# A nanobody against a putative transcriptional regulator from Hyphomicrobiales

The target is a putative transcriptional regulator from Hyphomicrobiales: MMRATTMKMARAGLGWGVRELAERAGVTANTITRIENGADAKKSTMDAIQAALEQGAPDENGRWRFAEFISPDGVRIVEGGVAPPDE

The starting nanobody, numbered sequentially along its chain, is: EVQLVESGGGLVQPGGSLRLSCAASGFTISSNVMSWVRQAPGKGLEWIGRIYAHGSPSYNPSLKSLVTISRDNSKNTLYLQMNSLRAEDTATYYCATNTRASPDSPRRVYWGQGTTVTVSS

Folding the sequences together gives this model.
Amino acid sequence: MMRATTMKMARAGLGWGVRELAERAGVTANTITRIENGADAKKSTMDAIQAALEQGAPDENGRWRFAEFISPDGVRIVEGGVAPPDE
Amino acid sequence: EVQLVESGGGLVQPGGSLRLSCAASGFTISSNVMSWVRQAPGKGLEWIGRIYAHGSPSYNPSLKSLVTISRDNSKNTLYLQMNSLRAEDTATYYCATNTRASPDSPRRVYWGQGTTVTVSS
């Protein structure tokens, strides 16, 4: 599903550097860099990275953005709603 | 049905401490990133921190020395410990996550109703 190129597109679209994606996925920054440069990775590693990108997180202004991977080779950045109802 | 319910807010004196809770239902908190966000009166939303599914927390650098995020997976509950509270920490505090309500559902961001913390003499 996710490929190294769509992984890089997704993290760039979210505004995440390599270290930030690594922290969120629970892997090393070197792991992210190697995958983006064409190295193989375990399925469990790819799944953790994909899950991190799909979950996203609120940015510093509280806006929640996340990646949605589109078959066969696409990704888009989705903004996950508005502020809490009683704001 | 996904629900998040914050509790533990109230009036506290400057320098005091408070522990907020976020009870989750309809999904498993240990499989998701869980986040705390706050909104001071008349201000925008401010990210406080998060705890990743793998258990590591990450914090807004400006708040890192004041807060600790933890969870109790057996109670499906997220916590925010706040110490050395200041008047500027007066805000409504929300927990939030991005999850699926069921395996067939699209991902959606869910917010709790918020709990209000007032730091005042």

Every structure and every change in binding described here is a computed prediction, not a measurement.

## CDR1 and CDR3

What happens when two CDR1 serines grow larger, as in S31K/S35H? This mutant is expected to enhance affinity, and it becomes the incumbent, the design on which further substitutions are made. The binder's S31 forms a backbone hydrogen bond to target Q55, whereas K31 only grazes that residue. H35 rests against target P58 and W64, as the serine does. A histidine ring may cover these two rings more fully than a small serine can, but neither substitution can be credited alone.

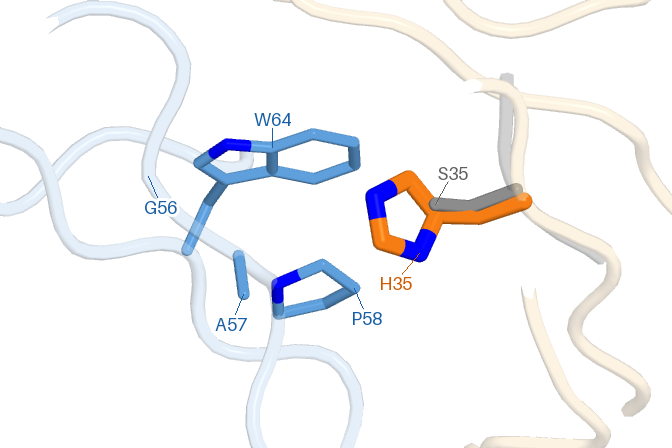
S35H is shown with the old side chain in gray, the new one in orange and target G56, A57, P58 and W64 in blue. In every panel, a dashed line is a polar contact in that particular model; the text follows the consensus of the predictions, so the two can differ.

How does a more hydrophobic CDR3, T97I/R100Y, fare? It is expected to reduce affinity sharply. In the incumbent, T97 hardly reaches target W64, while R100 forms a salt bridge with target E54. The mutant cannot be placed reliably on the target, so its contacts are unknown. Tyrosine lacks the charge for that salt bridge, which is one plausible cost, though isoleucine may contribute too.

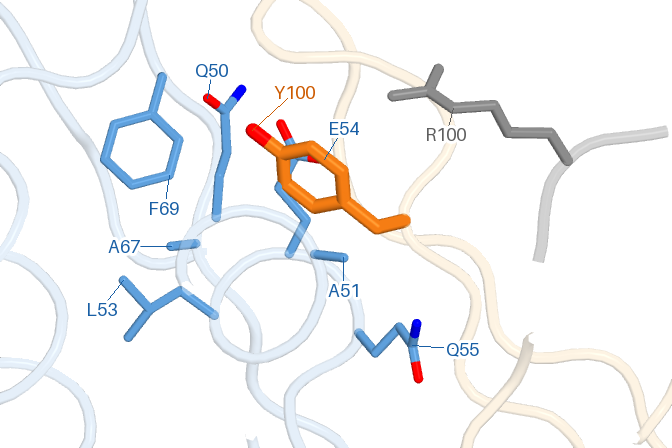
R100Y is laid onto the earlier design's pose, near target residues including Q50, E54 and Q55.

What about R107P/V109I, at the other end of CDR3? A large reduction in affinity is expected. The incumbent's R107 lies against target E54 and Q55 and pairs its charge with E54, and its V109 touches target W64 and G81. No dependable model of the new complex emerges. Proline removes a charge and restricts the backbone, while isoleucine adds bulk, and this pair cannot separate those effects.

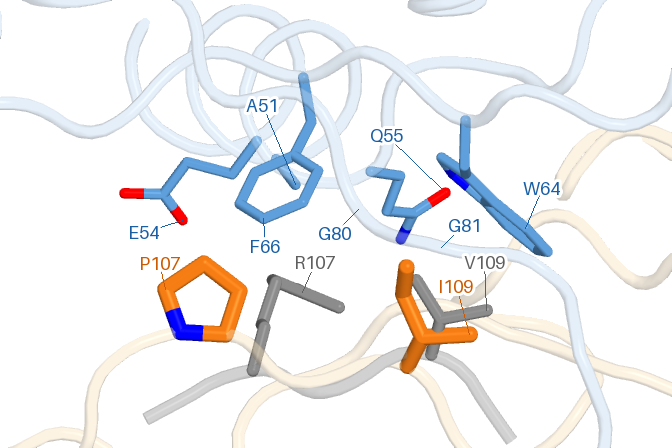
R107P/V109I is shown with target residues including E54, Q55, W64 and G81.

## CDR2 and CDR3 at the target's helices

What follows from Y52F/T97A, which takes a hydroxyl from each position? The pair is expected to reduce affinity greatly. The binder's Y52 leans on target E23 and R24, and its T97 is marginal to target W64. The mutant's placement is uncertain. Since phenylalanine keeps the ring, and neither hydroxyl bonds to the target in this incumbent, the contacts do not explain the result.

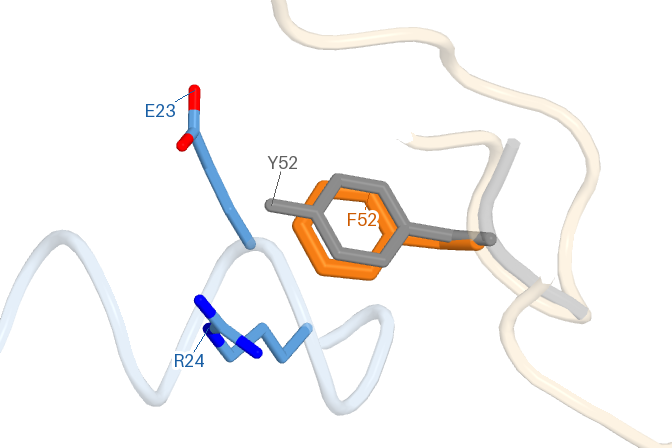
Y52F is shown beside target E23 and R24.

How does the complex respond to R50H alone? The substitution is expected to reduce affinity. The binder's R50 sits near target R24, positive beside positive, and H50 makes only glancing contact with it. Easing that repulsion looks helpful on paper, so the contacts leave the loss unexplained. Nearby like charges are not sufficient grounds for replacing a residue.

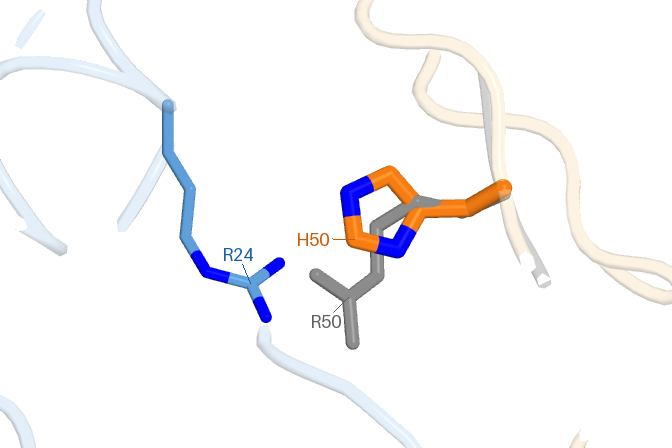
R50H is shown next to target R24.

And what does R107P do by itself? It is expected to reduce affinity steeply, so the proline needs no help from V109I to do harm. Again there is no trustworthy bound structure. The likely costs are the salt bridge to target E54 and the arginine's contact with target Q55, although proline could also distort the loop.

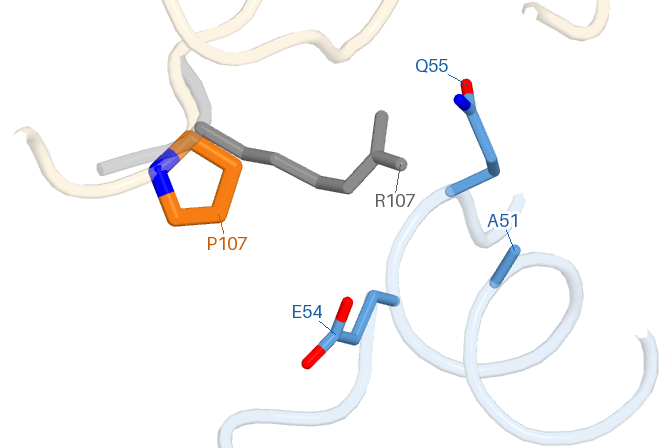
R107P is shown with target A51, E54 and Q55.

## Around the target's W64

What comes of combining a larger ring with a positive charge in H35Y/V109K? Affinity is expected to fall a long way. The incumbent's H35 and V109 both touch target W64, with the first also meeting target P58 and the second target G81. The mutant has no reliable binding arrangement to compare. Tyrosine might crowd the site, or lysine might lose its surrounding water without finding an opposite charge.

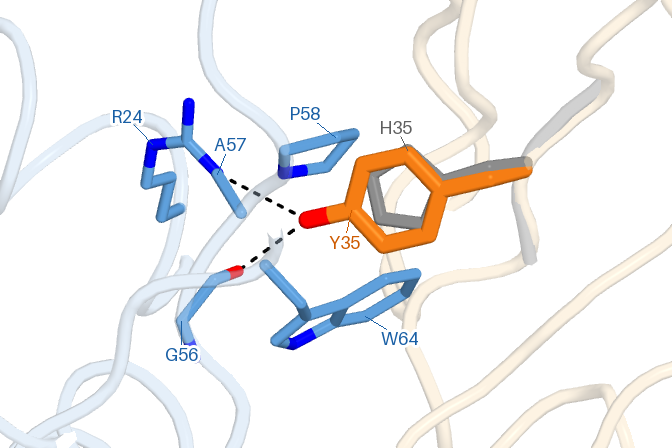
H35Y is shown among target R24, G56, A57, P58 and W64.

What if the same positions take H35W/V109Q? This combination is expected to enhance affinity, and both substitutions join K31 in the incumbent. W35 keeps the contacts with target P58 and W64 and extends to A57. Q109 lies along target W64, G80 and G81 and hydrogen-bonds to the G81 backbone, which valine's side chain cannot do. Elsewhere, the binder's Y52 gains a hydrogen bond to target E23. Glycine leaves its backbone accessible, so a neutral amide plausibly suits this spot, though the broader ring may matter as much.

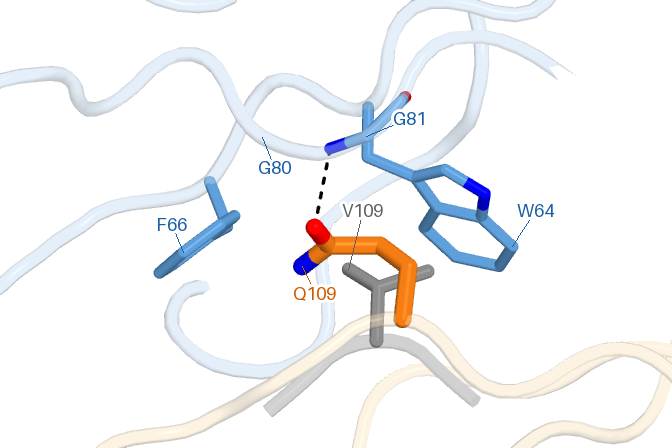
V109Q is shown with target W64, F66, G80 and G81.

How much does one carbon matter, added at one site and removed at another in V33I/Q109N? The mutant is expected to reduce affinity substantially. I33 retains valine's packing and backbone hydrogen bond with target Q55. N109 still touches target W64 and G81, but bonds to the backbone of G80 instead of G81. Hydrogen bonds also vanish between binder Y52 and target E23, and between binder N98 and the target's Q55 backbone. Either change in size may nudge the binder out of register.

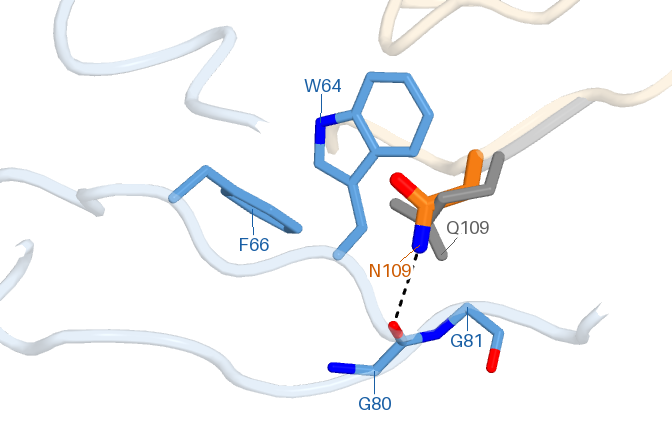
Q109N is shown against target W64, F66, G80 and G81.

## The surfaces near the target's E54 and R24

What do two aromatic side chains in CDR3, N98W/R107Y, bring? They are expected to reduce affinity severely. In the incumbent, N98 bonds to the backbone of target Q55 and nestles against W64 and F66. Its R107 engages target E54 through both charge and a backbone hydrogen bond, and also touches F66. The mutant cannot be positioned with confidence, but bulky rings seem unlikely to reproduce those polar interactions.

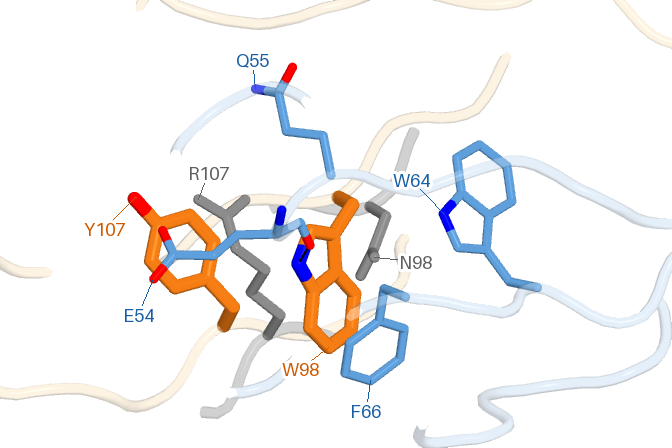
N98W/R107Y is shown with target E54, Q55, W64 and F66.

What of tryptophan at two lightly engaged positions, R50W/T97W? Here the expected reduction in affinity is large. The binder's R50 merely neighbors target R24, and its T97 just brushes target W64. With no credible structure for the mutant, crowding is only a guess. Still, a residue that makes little contact with the target need not have empty space around it.

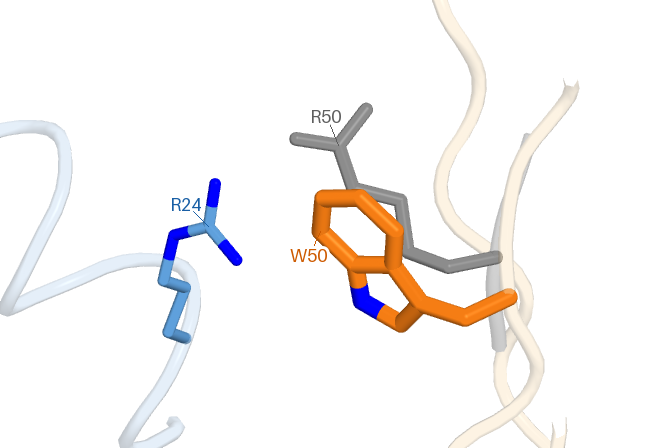
R50W is shown beside target R24.

How do the two lysines of H54K/N98K fare? They are expected to reduce affinity by a wide margin. The incumbent's H54 bonds to the backbone of target E23 and rests on G26, while its N98 bonds to the backbone of target Q55, beside W64 and F66. Where the mutant would sit is unresolved. Bonds to a backbone demand a particular reach and angle, which long, flexible lysines may fail to supply.

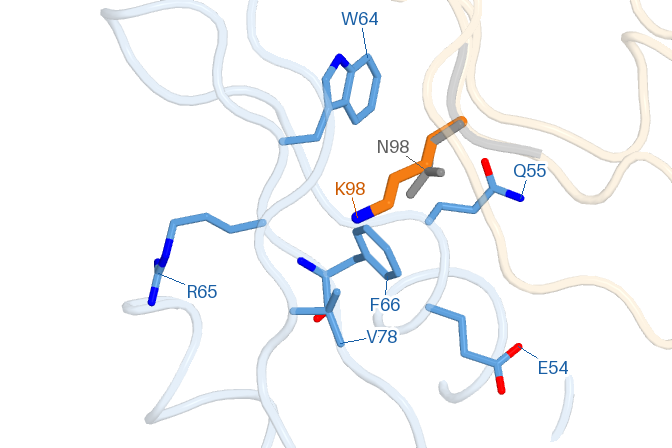
N98K is laid onto the earlier design's pose, near target residues including E54, Q55, W64 and F66.

## Position 35 and the CDR2 edge

What does the single substitution W35Y do? It is expected to enhance affinity, and the incumbent now carries K31, Y35 and Q109. Tyrosine gives up tryptophan's contact with target A57, stays against P58 and W64, and adds a hydrogen bond to target R24. A ring with a polar tip appears to serve both parts of this site. This design differs from the H35Y/V109K mutant only at position 109, which points to lysine as the trouble there.

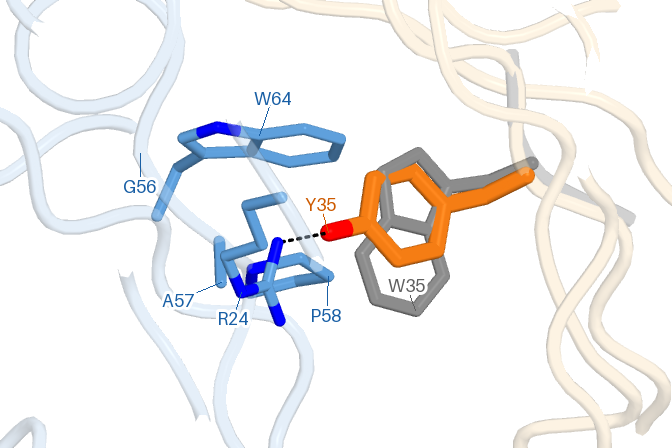
W35Y is shown among target R24, G56, A57, P58 and W64.

What if a lysine leaves CDR1 and another enters CDR2, as in K31L/H54K? Affinity is expected to drop sharply. L31 preserves the backbone hydrogen bond that K31 makes to target Q55 in this incumbent. K54 still touches target G26, but loses histidine's contact with A25 and its bonds to the E23 and G26 backbones. The binder's framework residue W47 also parts from target P58 and D59, and its Y52 no longer bonds to target E23. New contacts from binder Y35 and N98 apparently do not compensate. Position 54 is the likelier cause, though it is not isolated.

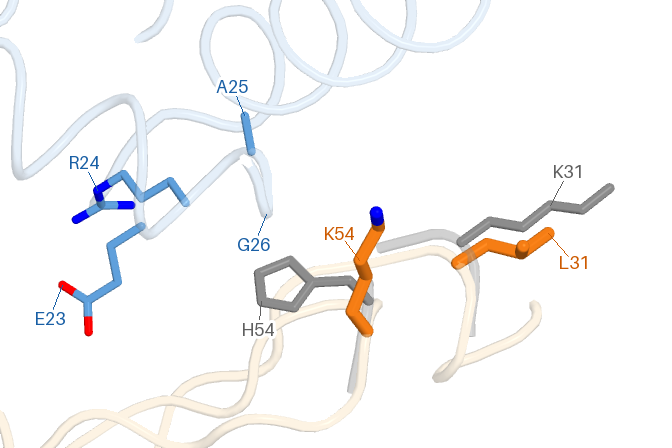
K31L/H54K is shown with target E23, R24, A25 and G26.

What happens when Y35S restores the starting serine? The reversion is expected to reduce affinity greatly. S35 touches target P58 but loses tyrosine's hold on W64 and R24. The binder's W47 contacts disappear again, as does the bond from its Y52 to target E23, even as binder R50 picks up target A57 and P58 and binder R107 reaches target Q55. Because only one residue changes, this is good evidence that Y35 supports the wider modelled interface.

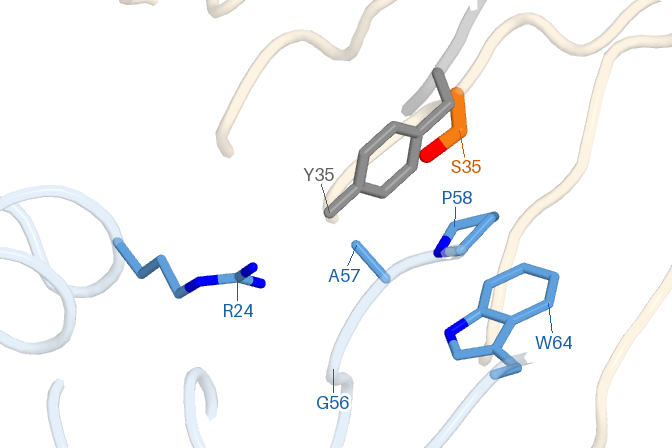
Y35S is shown with target R24, G56, A57, P58 and W64.

How do the smaller hydroxyl-bearing residues of Y52S/T97S compare? They are expected to reduce affinity heavily. Y52 lies against target E23 and R24 and hydrogen-bonds to E23, whereas S52 scarcely meets R24. Binder position 97 remains peripheral to target W64. Binder R50 gains a salt bridge to target E23 and binder Y35 adds contacts, but W47 comes away from the target and R107 loses its bond to the target's E54 backbone. The missing ring is the more evident cost, although serine at 97 could affect the binder's own structure.

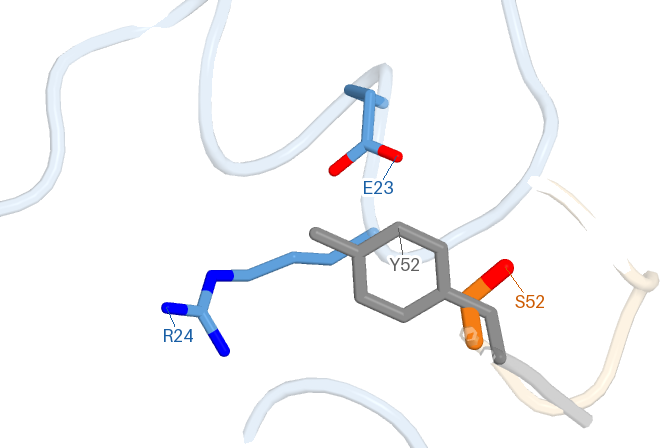
Y52S is shown beside target E23 and R24.

What results from Y52A/H54F, which makes both positions nonpolar? The prediction is a large reduction in affinity. A52 gives up tyrosine's interactions with target E23 and only skims R24. F54 leaves the target's E23 to G26 stretch for A48, and its ring has no polar atoms to replace histidine's hydrogen bonds. Binder Y35, R50 and N98 gain contacts, while binder W47 loses target P58 and D59 and binder W111 loses target P85. The pattern suggests that CDR2 has lost its anchorage.

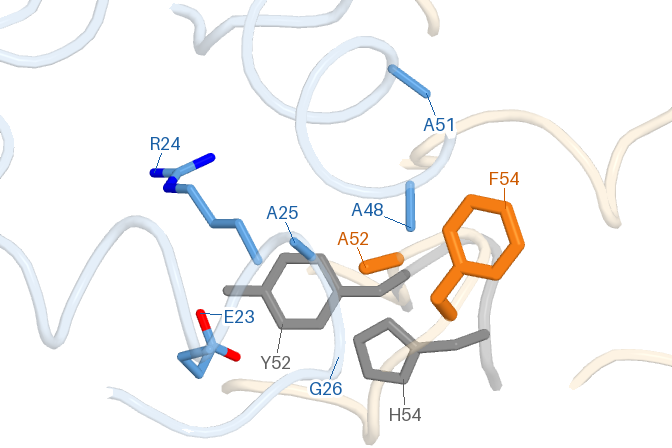
Y52A/H54F is shown with target E23, R24, A25, G26, A48 and A51.

And if both positions stay aromatic in Y35F/H54Y? The mutant is expected to reduce affinity. F35 covers target A57, P58 and W64 but cannot hydrogen-bond to R24. Y54 trades histidine's backbone bonds for contact with target A48 and A51. Binder Y52 loses its bond to target E23 and meets A52 and Q55, binder R50 pairs with target E23, and binder W47 disengages. CDR2 seems to shift, suggesting that the placement of polar atoms on these rings matters, though the two effects cannot be separated.

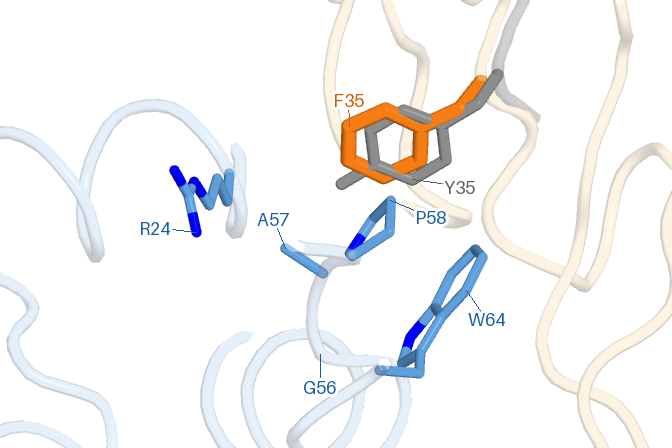
Y35F is shown among target R24, G56, A57, P58 and W64.

## The whole interface

The best design overall is S31K/S35Y/V109Q. It is expected to enhance affinity greatly over the starting nanobody, and its interface is modelled with confidence.

Its sequence is: EVQLVESGGGLVQPGGSLRLSCAASGFTISKNVMYWVRQAPGKGLEWIGRIYAHGSPSYNPSLKSLVTISRDNSKNTLYLQMNSLRAEDTATYYCATNTRASPDSPRRQYWGQGTTVTVSS

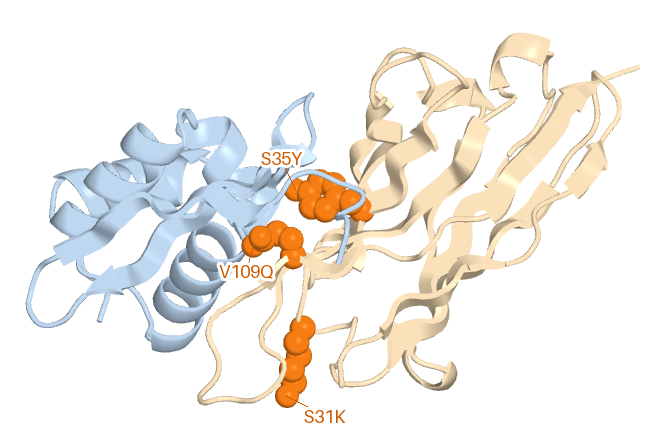
The whole final complex is shown with the target in pale blue, the binder in pale orange and the side chains that differ from the start as orange spheres.

What, then, does this target want? The predictions favor tyrosine at binder position 35, with its ring on target P58 and W64 and its hydroxyl reaching R24. At 109 they favor glutamine, a neutral amide that lies beside target W64 and bonds to the G81 backbone. Binder positions 31 and 33 hold target Q55 through backbone bonds, and the value of lysine itself at 31 is unproven.

The predictions also favor keeping the binder's R107 opposite target E54, and its R50 despite the neighboring positive charge. Paired substitutions suggest, less directly, keeping Y52 against target E23 and R24, and the compact hydrogen-bonding H54 and N98 against the target's backbone. The binder's framework residues L45, W47, Y94 and W111 supply further packing, though none is tested by substitution.

The predictions disfavor serine at 35, histidine at 50, proline at 107 and lysine at 109, along with every tested pair that alters 52, 54, 97 or 98. Overall, they favor covering the target's P58 and W64 with an aromatic ring while preserving the hydrogen bonds around that patch.